Interviewer: The target is a DUF4352 domain-containing protein from Pseudonocardiaceae: MDCTNDIESCAIKFTVDKIEVSPQCDQYGTKAASGRKTLVLHVSLTTGALSPDGEAAAPMIFNPYSLKGLGADGFVHDAQPGMCTSYETRLSNTILPNSRYTGTVEVEVPESVSSIAAAYSTGGPNRGWVWEIGG

The starting design is a 73-residue minibinder: QLRIRRERSDIGAEAVLEIDDDYIIIEFKYDKKKGVYYSERYRREDFSPEKLEFVIKDFLFESDNFLKFALNQ

In silico complex, binder last:
């Protein structure tokens, strides 16, 4: 069985449907600081029955503080939450078993970042996923 | 004046939004790293009521993300 973009024997499955780069902000939003850019990931996520590892992992995979920006220079940069687009479209950070979610994850990263990485490690083999930023 | 403080004292993490007559201050701290993860200060006069509501609601969502992150470190 192919468990691409998933964790815990496919109990958590996800796709990054698209990544918007430097979108127009909400009228009350805030642009990224100088030298940085906004990325908005459109994520679809589904869960089956969750083990304890799956319960711990579900809110962390696309948590803005867990995501890393990768530059073409090979350096790893921390991502941080952005306030450009509306909070109303955000991917839920409360993830129940046997459920389906869609929403956005917004981060600010340095301008040099060319891909976004998510990682998961809970005492077993490390897992990582990388998405190239269009653009 | 308004102060919203959310914390997980068992891991030394807190998120604070403070609004007074002059400033709006947002600060996320995580004691395991002994430092400030995020700090912003805005002038109160620069915010319309609508902008303020946006920032407060965004703070509530993002502080939850931060505390969940800190708990899993």
């Amino acid at each position: 069985m192919d468990c691409t973009n998933d964790i815990e024997s496919c109990a958590i499955k996800f796709t990054v449907d698209k990544i918007e780069v430097s979108p127009q902000c909400d009228q009350y939003g805030t642009k990224a600081a100088s030298g940085r850019k906004t990325l908005v990931l459109h994520v679809s996520l589904t869960t089956g029955a969750l083990s304890p590892d799956g319960e711990a992992a579900a809110p962390m995979i696309f948590n803005p503080y867990s995501l890393k920006g990768l530059g073409a220079d090979g350096f790893v940069h921390d991502a941080q939450p952005g306030m450009c687009t509306s909070y109303e479209t955000r991917l839920s950070n409360t993830i129940l078993p046997n459920s389906r979610y869609t929403g956005t994850v917004e981060v600010e990263v340095p301008e040099s970042v060319s891909s976004i990485a998510a990682a998961y490690s809970t005492g077993g083999p490390n897992r990582g996923w990388v998405w190239e930023i269009g653009g | 004046q308004l102060r919203i403080r959310r914390e997980r004292s068992d891991i030394g993490a807190e998120a604070v939004l403070e609004i007074d007559d002059d400033y709006i201050i947002i600060e996320f701290k995580y004691d395991k790293k002994k430092g400030v993860y995020y700090s912003e200060r805005y002038r109160r006069e620069d915010f319309s009521p609508e902008k303020l509501e946006f920032v407060i609601k965004d703070f509530l969502f993002e502080s939850d993300n931060f505390l969940k992150f800190a708990l899993n470190q």

How does it sit?

Designer: Every structure and binding effect here is a computed prediction, with nothing measured. The binder lays its helix across a surface made largely of loops. At one end, its Phe54 packs against target Asp26, Tyr28, Gly29, Ser86 and Tyr87. Further along, its Asn65 hydrogen-bonds to target Asn63 and Asn93, while its Phe28, Tyr37, Phe66 and Phe69 gather around target Tyr65.

Interviewer: Each step alters the incumbent, the best binder so far. Does Ser48Trp with Glu50Trp leave predicted binding intact?

Designer: No, it impairs it severely. Loop residue Ser48 grazes target Tyr28, and helix residue Glu50 packs against it. The variant has no reliable placement, perhaps because that much bulk crowds the site.

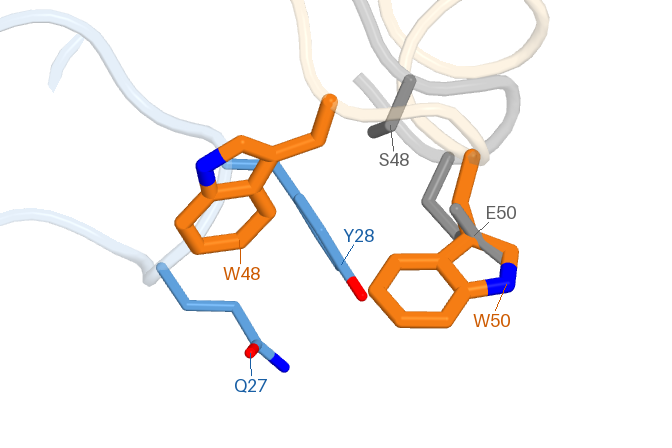
Ser48Trp and Glu50Trp overlaid on the earlier pose near target Gln27 and Tyr28, with old side chains gray, new ones orange and target residues blue. Throughout, dashed lines are the polar contacts of just the one model drawn; the description keeps to bonds found in a majority of the models.

Interviewer: What happens to binding with Phe54Leu and Asn72Met?

Designer: It is predicted to get much weaker. These alter opposite ends of the helix, Phe54 by target Tyr28 and Asn72 on target Met60. No dependable pose emerges, and I can't say which substitution is responsible.

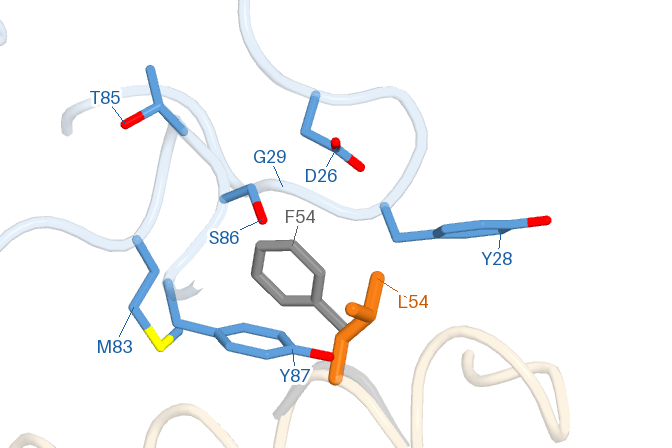
Phe54Leu overlaid on the earlier pose, among target Asp26, Tyr28 and Tyr87.

Interviewer: Tell me whether Tyr42Leu with Lys57Glu gains or loses affinity.

Designer: Neither; predicted affinity is about unchanged. Strand position 42 only brushes target Met83 either way. Helix position 57 packs on target Tyr87 despite the charge reversal, suggesting its charge matters little.

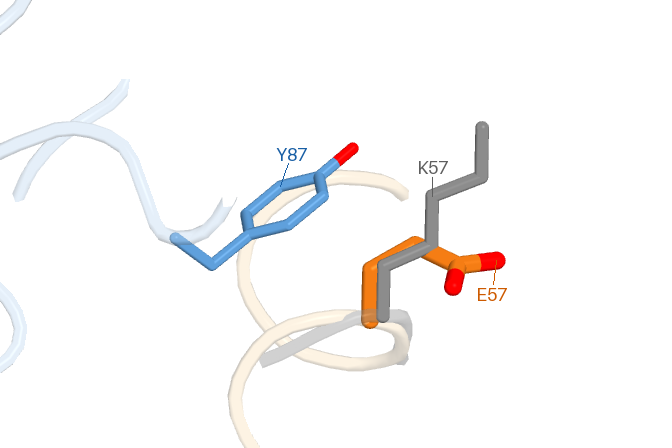
Lys57Glu beside target Tyr87.

Interviewer: Should Asp58Gln with Phe61Arg be considered a gain-of-binding variant?

Designer: No, it is modelled as neutral. In mid-helix, Gln58 trades packing on target Met83 for Tyr87 and hydrogen-bonds to the target's Thr85 backbone. Arg61 still packs on target Arg90 but swaps Asn93 for Tyr87. Gains and losses may cancel.

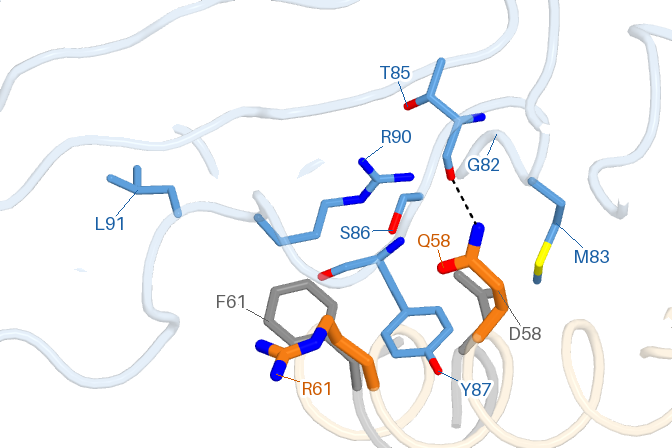
Asp58Gln and Phe61Arg near target Met83, Thr85, Tyr87 and Arg90.

Interviewer: Is Asp58His with Glu62Tyr predicted to be the better binder?

Designer: Yes, predicted better, and it becomes the incumbent. His58 keeps target Met83, adds packing on Tyr87, and hydrogen-bonds to Arg90 and the Thr85 backbone. Glu62 packs only on target Pro81, whereas Tyr62 also covers Pro64, Gly82 and Met83 and bonds to the Gly82 backbone. Rings with polar groups seem to suit this loop's mix of greasy side chains and exposed backbone, though the credit can't be divided.

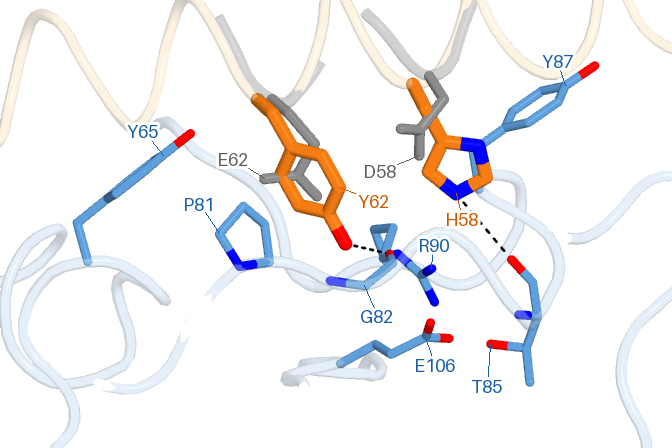
Asp58His and Glu62Tyr with target Pro81, Gly82, Thr85, Tyr87 and Arg90.

Interviewer: Does Tyr38Phe with Glu50Asp leave binding intact?

Designer: Yes, essentially untouched in the prediction. Strand position 38 makes only glancing contact with either ring. The shorter Asp50 still packs on target Tyr28 and adds a hydrogen bond to it, without evident benefit.

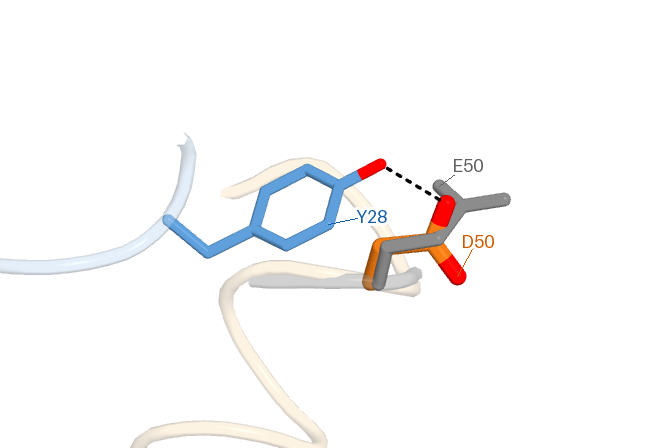
Glu50Asp beside target Tyr28.

Interviewer: What happens if we go with Tyr62Phe and Phe66Ile?

Designer: Predicted binding gets weaker. Without the hydroxyl, Phe62 loses the hydrogen bond to the target's Gly82 backbone, and its packing on Pro64 goes too. Ile66 still meets target Tyr65, but without an aromatic face. Either could account for the drop.

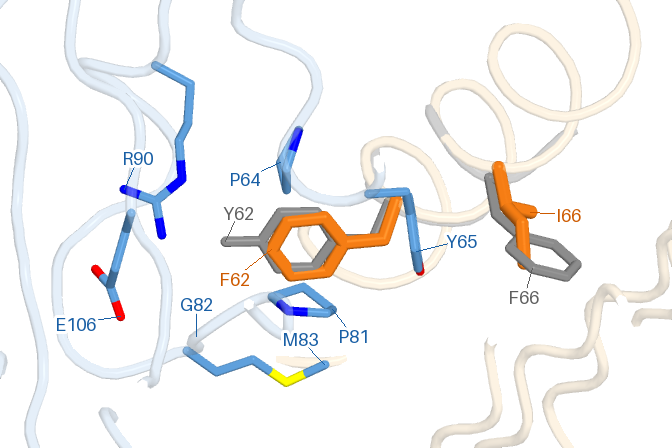
Tyr62Phe and Phe66Ile with target Pro64, Tyr65, Pro81 and Gly82.

Interviewer: Does Phe28Tyr with Phe66Arg gain or lose affinity?

Designer: It loses a great deal of predicted affinity. Both phenylalanines, one on a strand and one on the helix, pack against target Tyr65, and the variant finds no convincing pose. Adding a hydroxyl and a charge plausibly spoils that hydrophobic cluster.

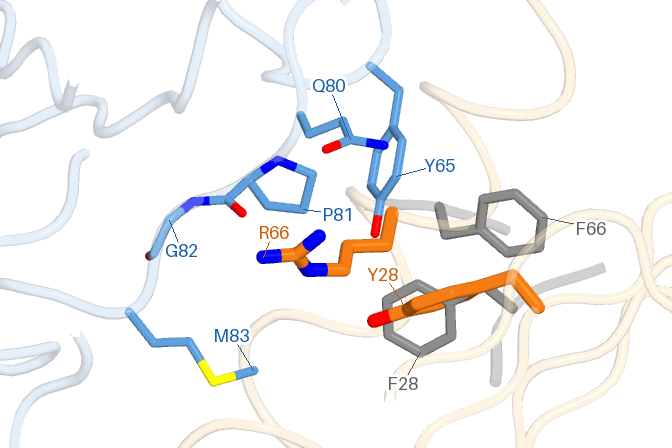
Phe28Tyr and Phe66Arg overlaid on the earlier pose, near target Tyr65 and Pro81.

Interviewer: Should Phe54Met with Phe69Arg count as a gain of binding?

Designer: No, the model shows a large loss, with no trustworthy pose. Met54 removes the ring by target Tyr28. Arg69 puts a charge where phenylalanine lies against target Met60, Tyr65 and Ser66, which could be costly, but this step can't separate the two.

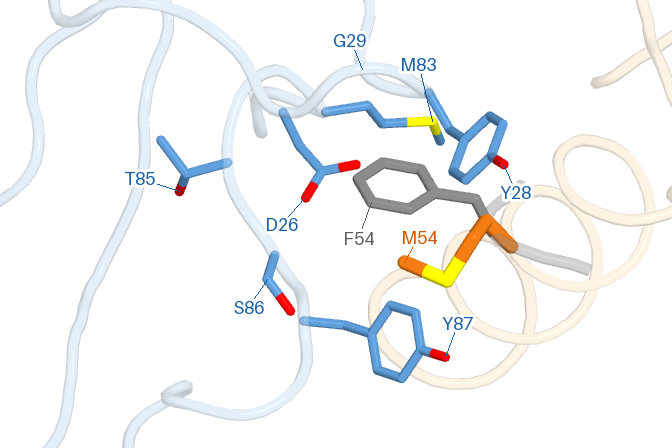
Phe54Met overlaid on the earlier pose, among target Asp26, Tyr28 and Tyr87.

Interviewer: Is Phe54Tyr with His58Gln predicted to bind better?

Designer: No, predicted comparable. Tyr54 adds hydrogen bonds to target Asp26 and the Thr85 and Ser86 backbone. Gln58 preserves histidine's bonds to target Thr85 and Arg90, so it looks a reasonable stand-in. Both positions give up packing on target Tyr87.

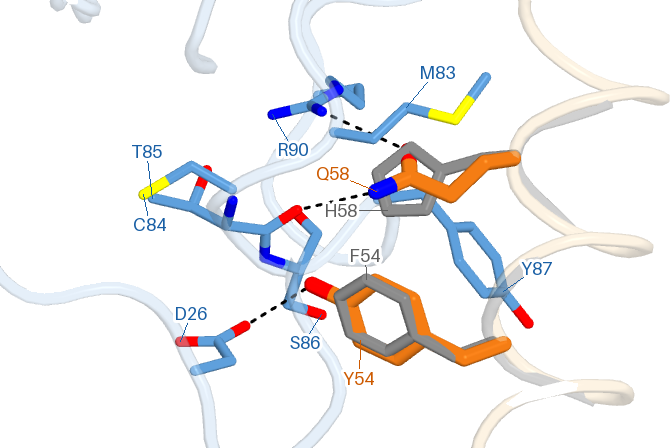
Phe54Tyr and His58Gln with target Asp26, Thr85, Ser86 and Arg90.

Interviewer: Does His58Phe with Lys68Arg leave binding intact?

Designer: No, it impairs predicted binding. Phe58 has no polar side-chain atoms and retains only target Met83, losing Tyr87 and the bonds to Thr85 and Arg90. Near the helix's end, Arg68 bonds to target Thr94 instead of the Asn93 backbone. I suspect position 58 more.

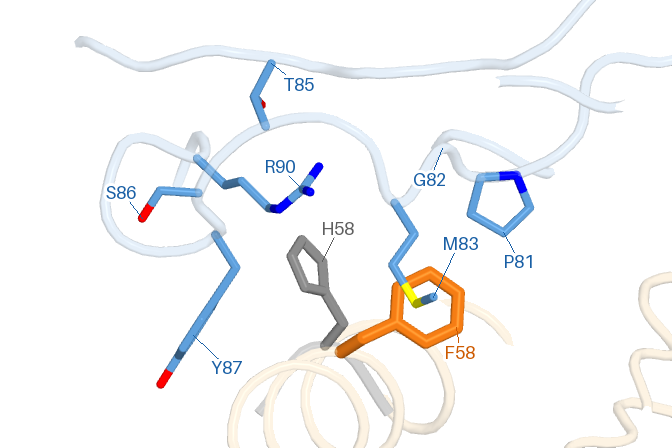
His58Phe near target Met83, Thr85, Tyr87 and Arg90.

Interviewer: What happens to binding with Glu40Arg and Lys68Gln?

Designer: It is predicted to improve, so both carry forward. Glu40, on a strand, has no steady contact, while Arg40 forms a salt bridge with target Glu108 and a hydrogen bond to Gln80. Gln68 keeps the bond to the target's Asn93 backbone and adds packing on Pro59. Charge complementarity and the extra packing may both help.

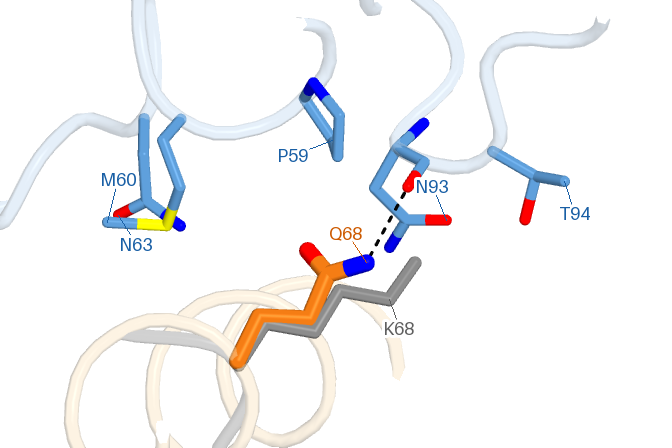
Lys68Gln with target Pro59, Met60 and Asn93.

Interviewer: Tell me whether Lys51His with Phe61Tyr gains or loses affinity.

Designer: Neither; computed affinity holds about level. Early in the helix, His51 packs on target Tyr28 as lysine does. Tyr61 stays against target Arg90 and Asn93 and adds hydrogen bonding, including to the Leu91 backbone. Such bonds may merely replace ones to water.

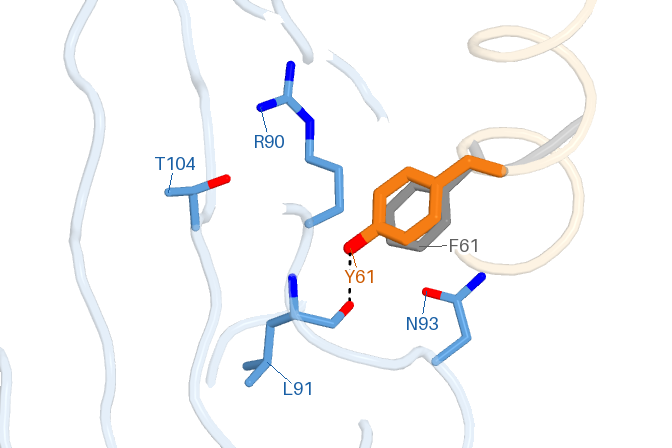
Phe61Tyr with target Arg90, Leu91 and Asn93.

Interviewer: Should Lys51Ile with His58Tyr be considered a gain-of-binding variant?

Designer: No, predicted binding falls sharply. Ile51 still packs on target Tyr28. Tyr58 keeps most of histidine's contacts but loses the bond to target Arg90, and the binder's Phe54 comes away from target Asp26, Gly29 and Ser86. Taken with the phenylalanine variant, this suggests larger rings fit poorly at 58, though Ile51 may contribute.

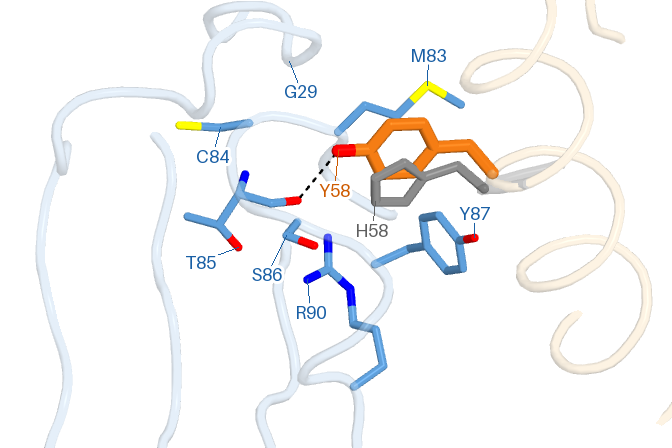
His58Tyr near target Gly29, Ser86, Tyr87 and Arg90.

Interviewer: Is Tyr37Val with Phe54Met predicted to be the better binder?

Designer: Yes, predicted better, and it is the new incumbent. Strand position 37 hardly reaches the target before or after, and Met54 keeps only target Tyr28. Elsewhere, the binder's Tyr42 and Lys51 gain target Thr30, and its Tyr62 bonds to target Arg90. The binder may settle differently, but the substituted residues' own contacts don't explain the gain. Since methionine works here, Phe69Arg becomes the likelier cause of the earlier loss.

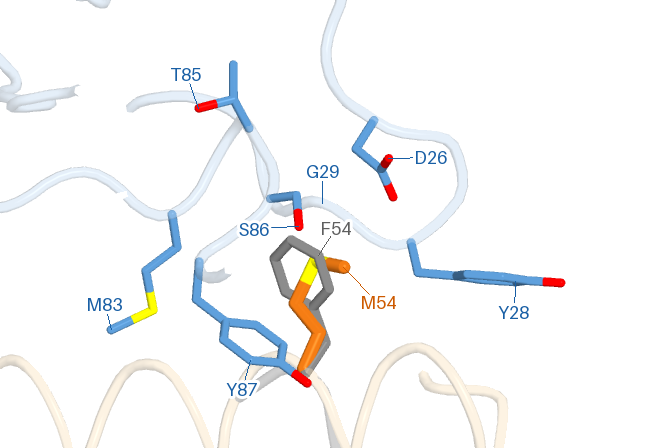
Phe54Met among target Asp26, Tyr28 and Tyr87.

Interviewer: Does Met54Phe with Phe69Trp leave binding intact?

Designer: Yes, it is modelled as essentially the same. Phe54 regains broad packing, from target Asp26 to Tyr87. Trp69 keeps target Met60 and Tyr65 and adds a bond to the Tyr65 backbone. More contact evidently need not mean a better design.

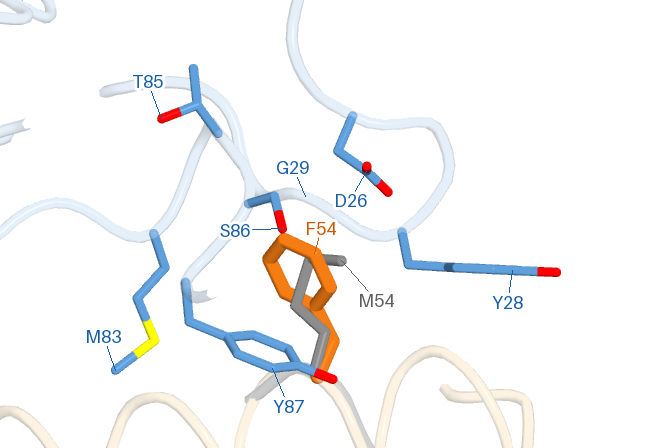
Met54Phe among target Asp26, Tyr28, Thr85 and Tyr87.

Interviewer: What happens if we go with Asn65Asp and Phe66Gln?

Designer: Predicted binding gets far weaker, and the placement becomes uncertain. The binder's Asn65 hydrogen-bonds to target Asn93 and packs on Pro64 and Tyr65. Aspartate brings a charge there and lacks the amide donor, while Gln66 replaces a ring against target Tyr65 with a polar group. Both are plausible causes.

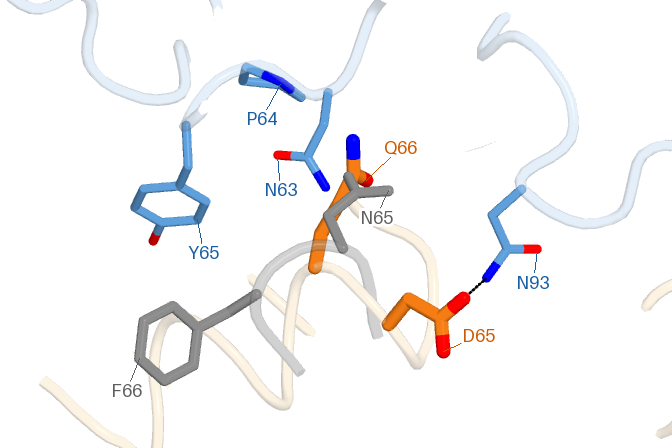
Asn65Asp and Phe66Gln with target Asn63, Pro64, Tyr65 and Asn93.

Interviewer: Does Arg40His with Phe69Gln gain or lose affinity?

Designer: It is predicted to lose heavily, with no credible pose. Histidine is shorter and mostly uncharged, a poor replacement in the salt bridge to target Glu108. Gln69 removes the ring covering target Met60 and Tyr65. Earlier designs dock without Arg40, which points toward position 69.

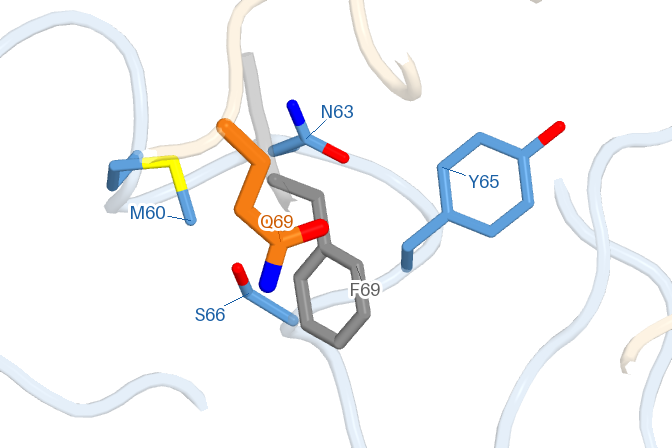
Phe69Gln overlaid on the earlier pose, near target Met60 and Tyr65.

Interviewer: Should Tyr42Phe with Asp64Asn count as a gain of binding?

Designer: No, the prediction is neutral. Phe42 keeps target Thr30 and adds Met83, while helix position 64 only skims target Asn93 either way. Neither the hydroxyl nor the charge appears essential.

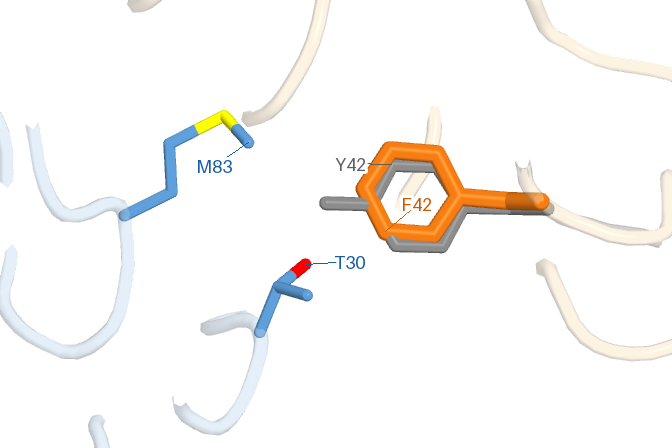
Tyr42Phe with target Thr30 and Met83.

Interviewer: Which design comes out best overall?

Designer: The one carrying Tyr37Val, Glu40Arg, Phe54Met, Asp58His, Glu62Tyr and Lys68Gln. It is predicted to bind far better than the start, with a confidently modelled interface: QLRIRRERSDIGAEAVLEIDDDYIIIEFKYDKKKGVVYSRRYRREDFSPEKLEMVIKHFLFYSDNFLQFALNQ

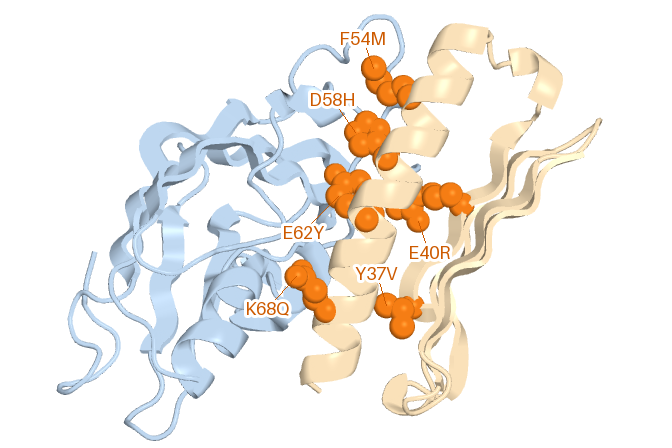
The final complex, with the target pale blue, the binder pale orange and side chains differing from the start as orange spheres.

Interviewer: So what does this target want from a binder?

Designer: Substitutions come in pairs, so single-position lessons are inferences. The predictions favor hydrophobic rings around target Tyr65 and Met60: phenylalanine at binder positions 28 and 66, and phenylalanine or tryptophan at 69. Against the target's loop from Pro81 to Arg90, they favor side chains that both pack and hydrogen-bond, with tyrosine at 62 and histidine or glutamine at 58.

They also favor keeping the binder's Asn65 and Gln68 by target Asn93, and its Arg40 opposite target Glu108. Position 54, by target Tyr28, accepts methionine, phenylalanine or tyrosine in the settings tried, while 42, 57, 61 and 64 look tolerant.

What they disfavor is polar or charged side chains at 66 and 69, larger rings at 58, and tryptophans together at 48 and 50.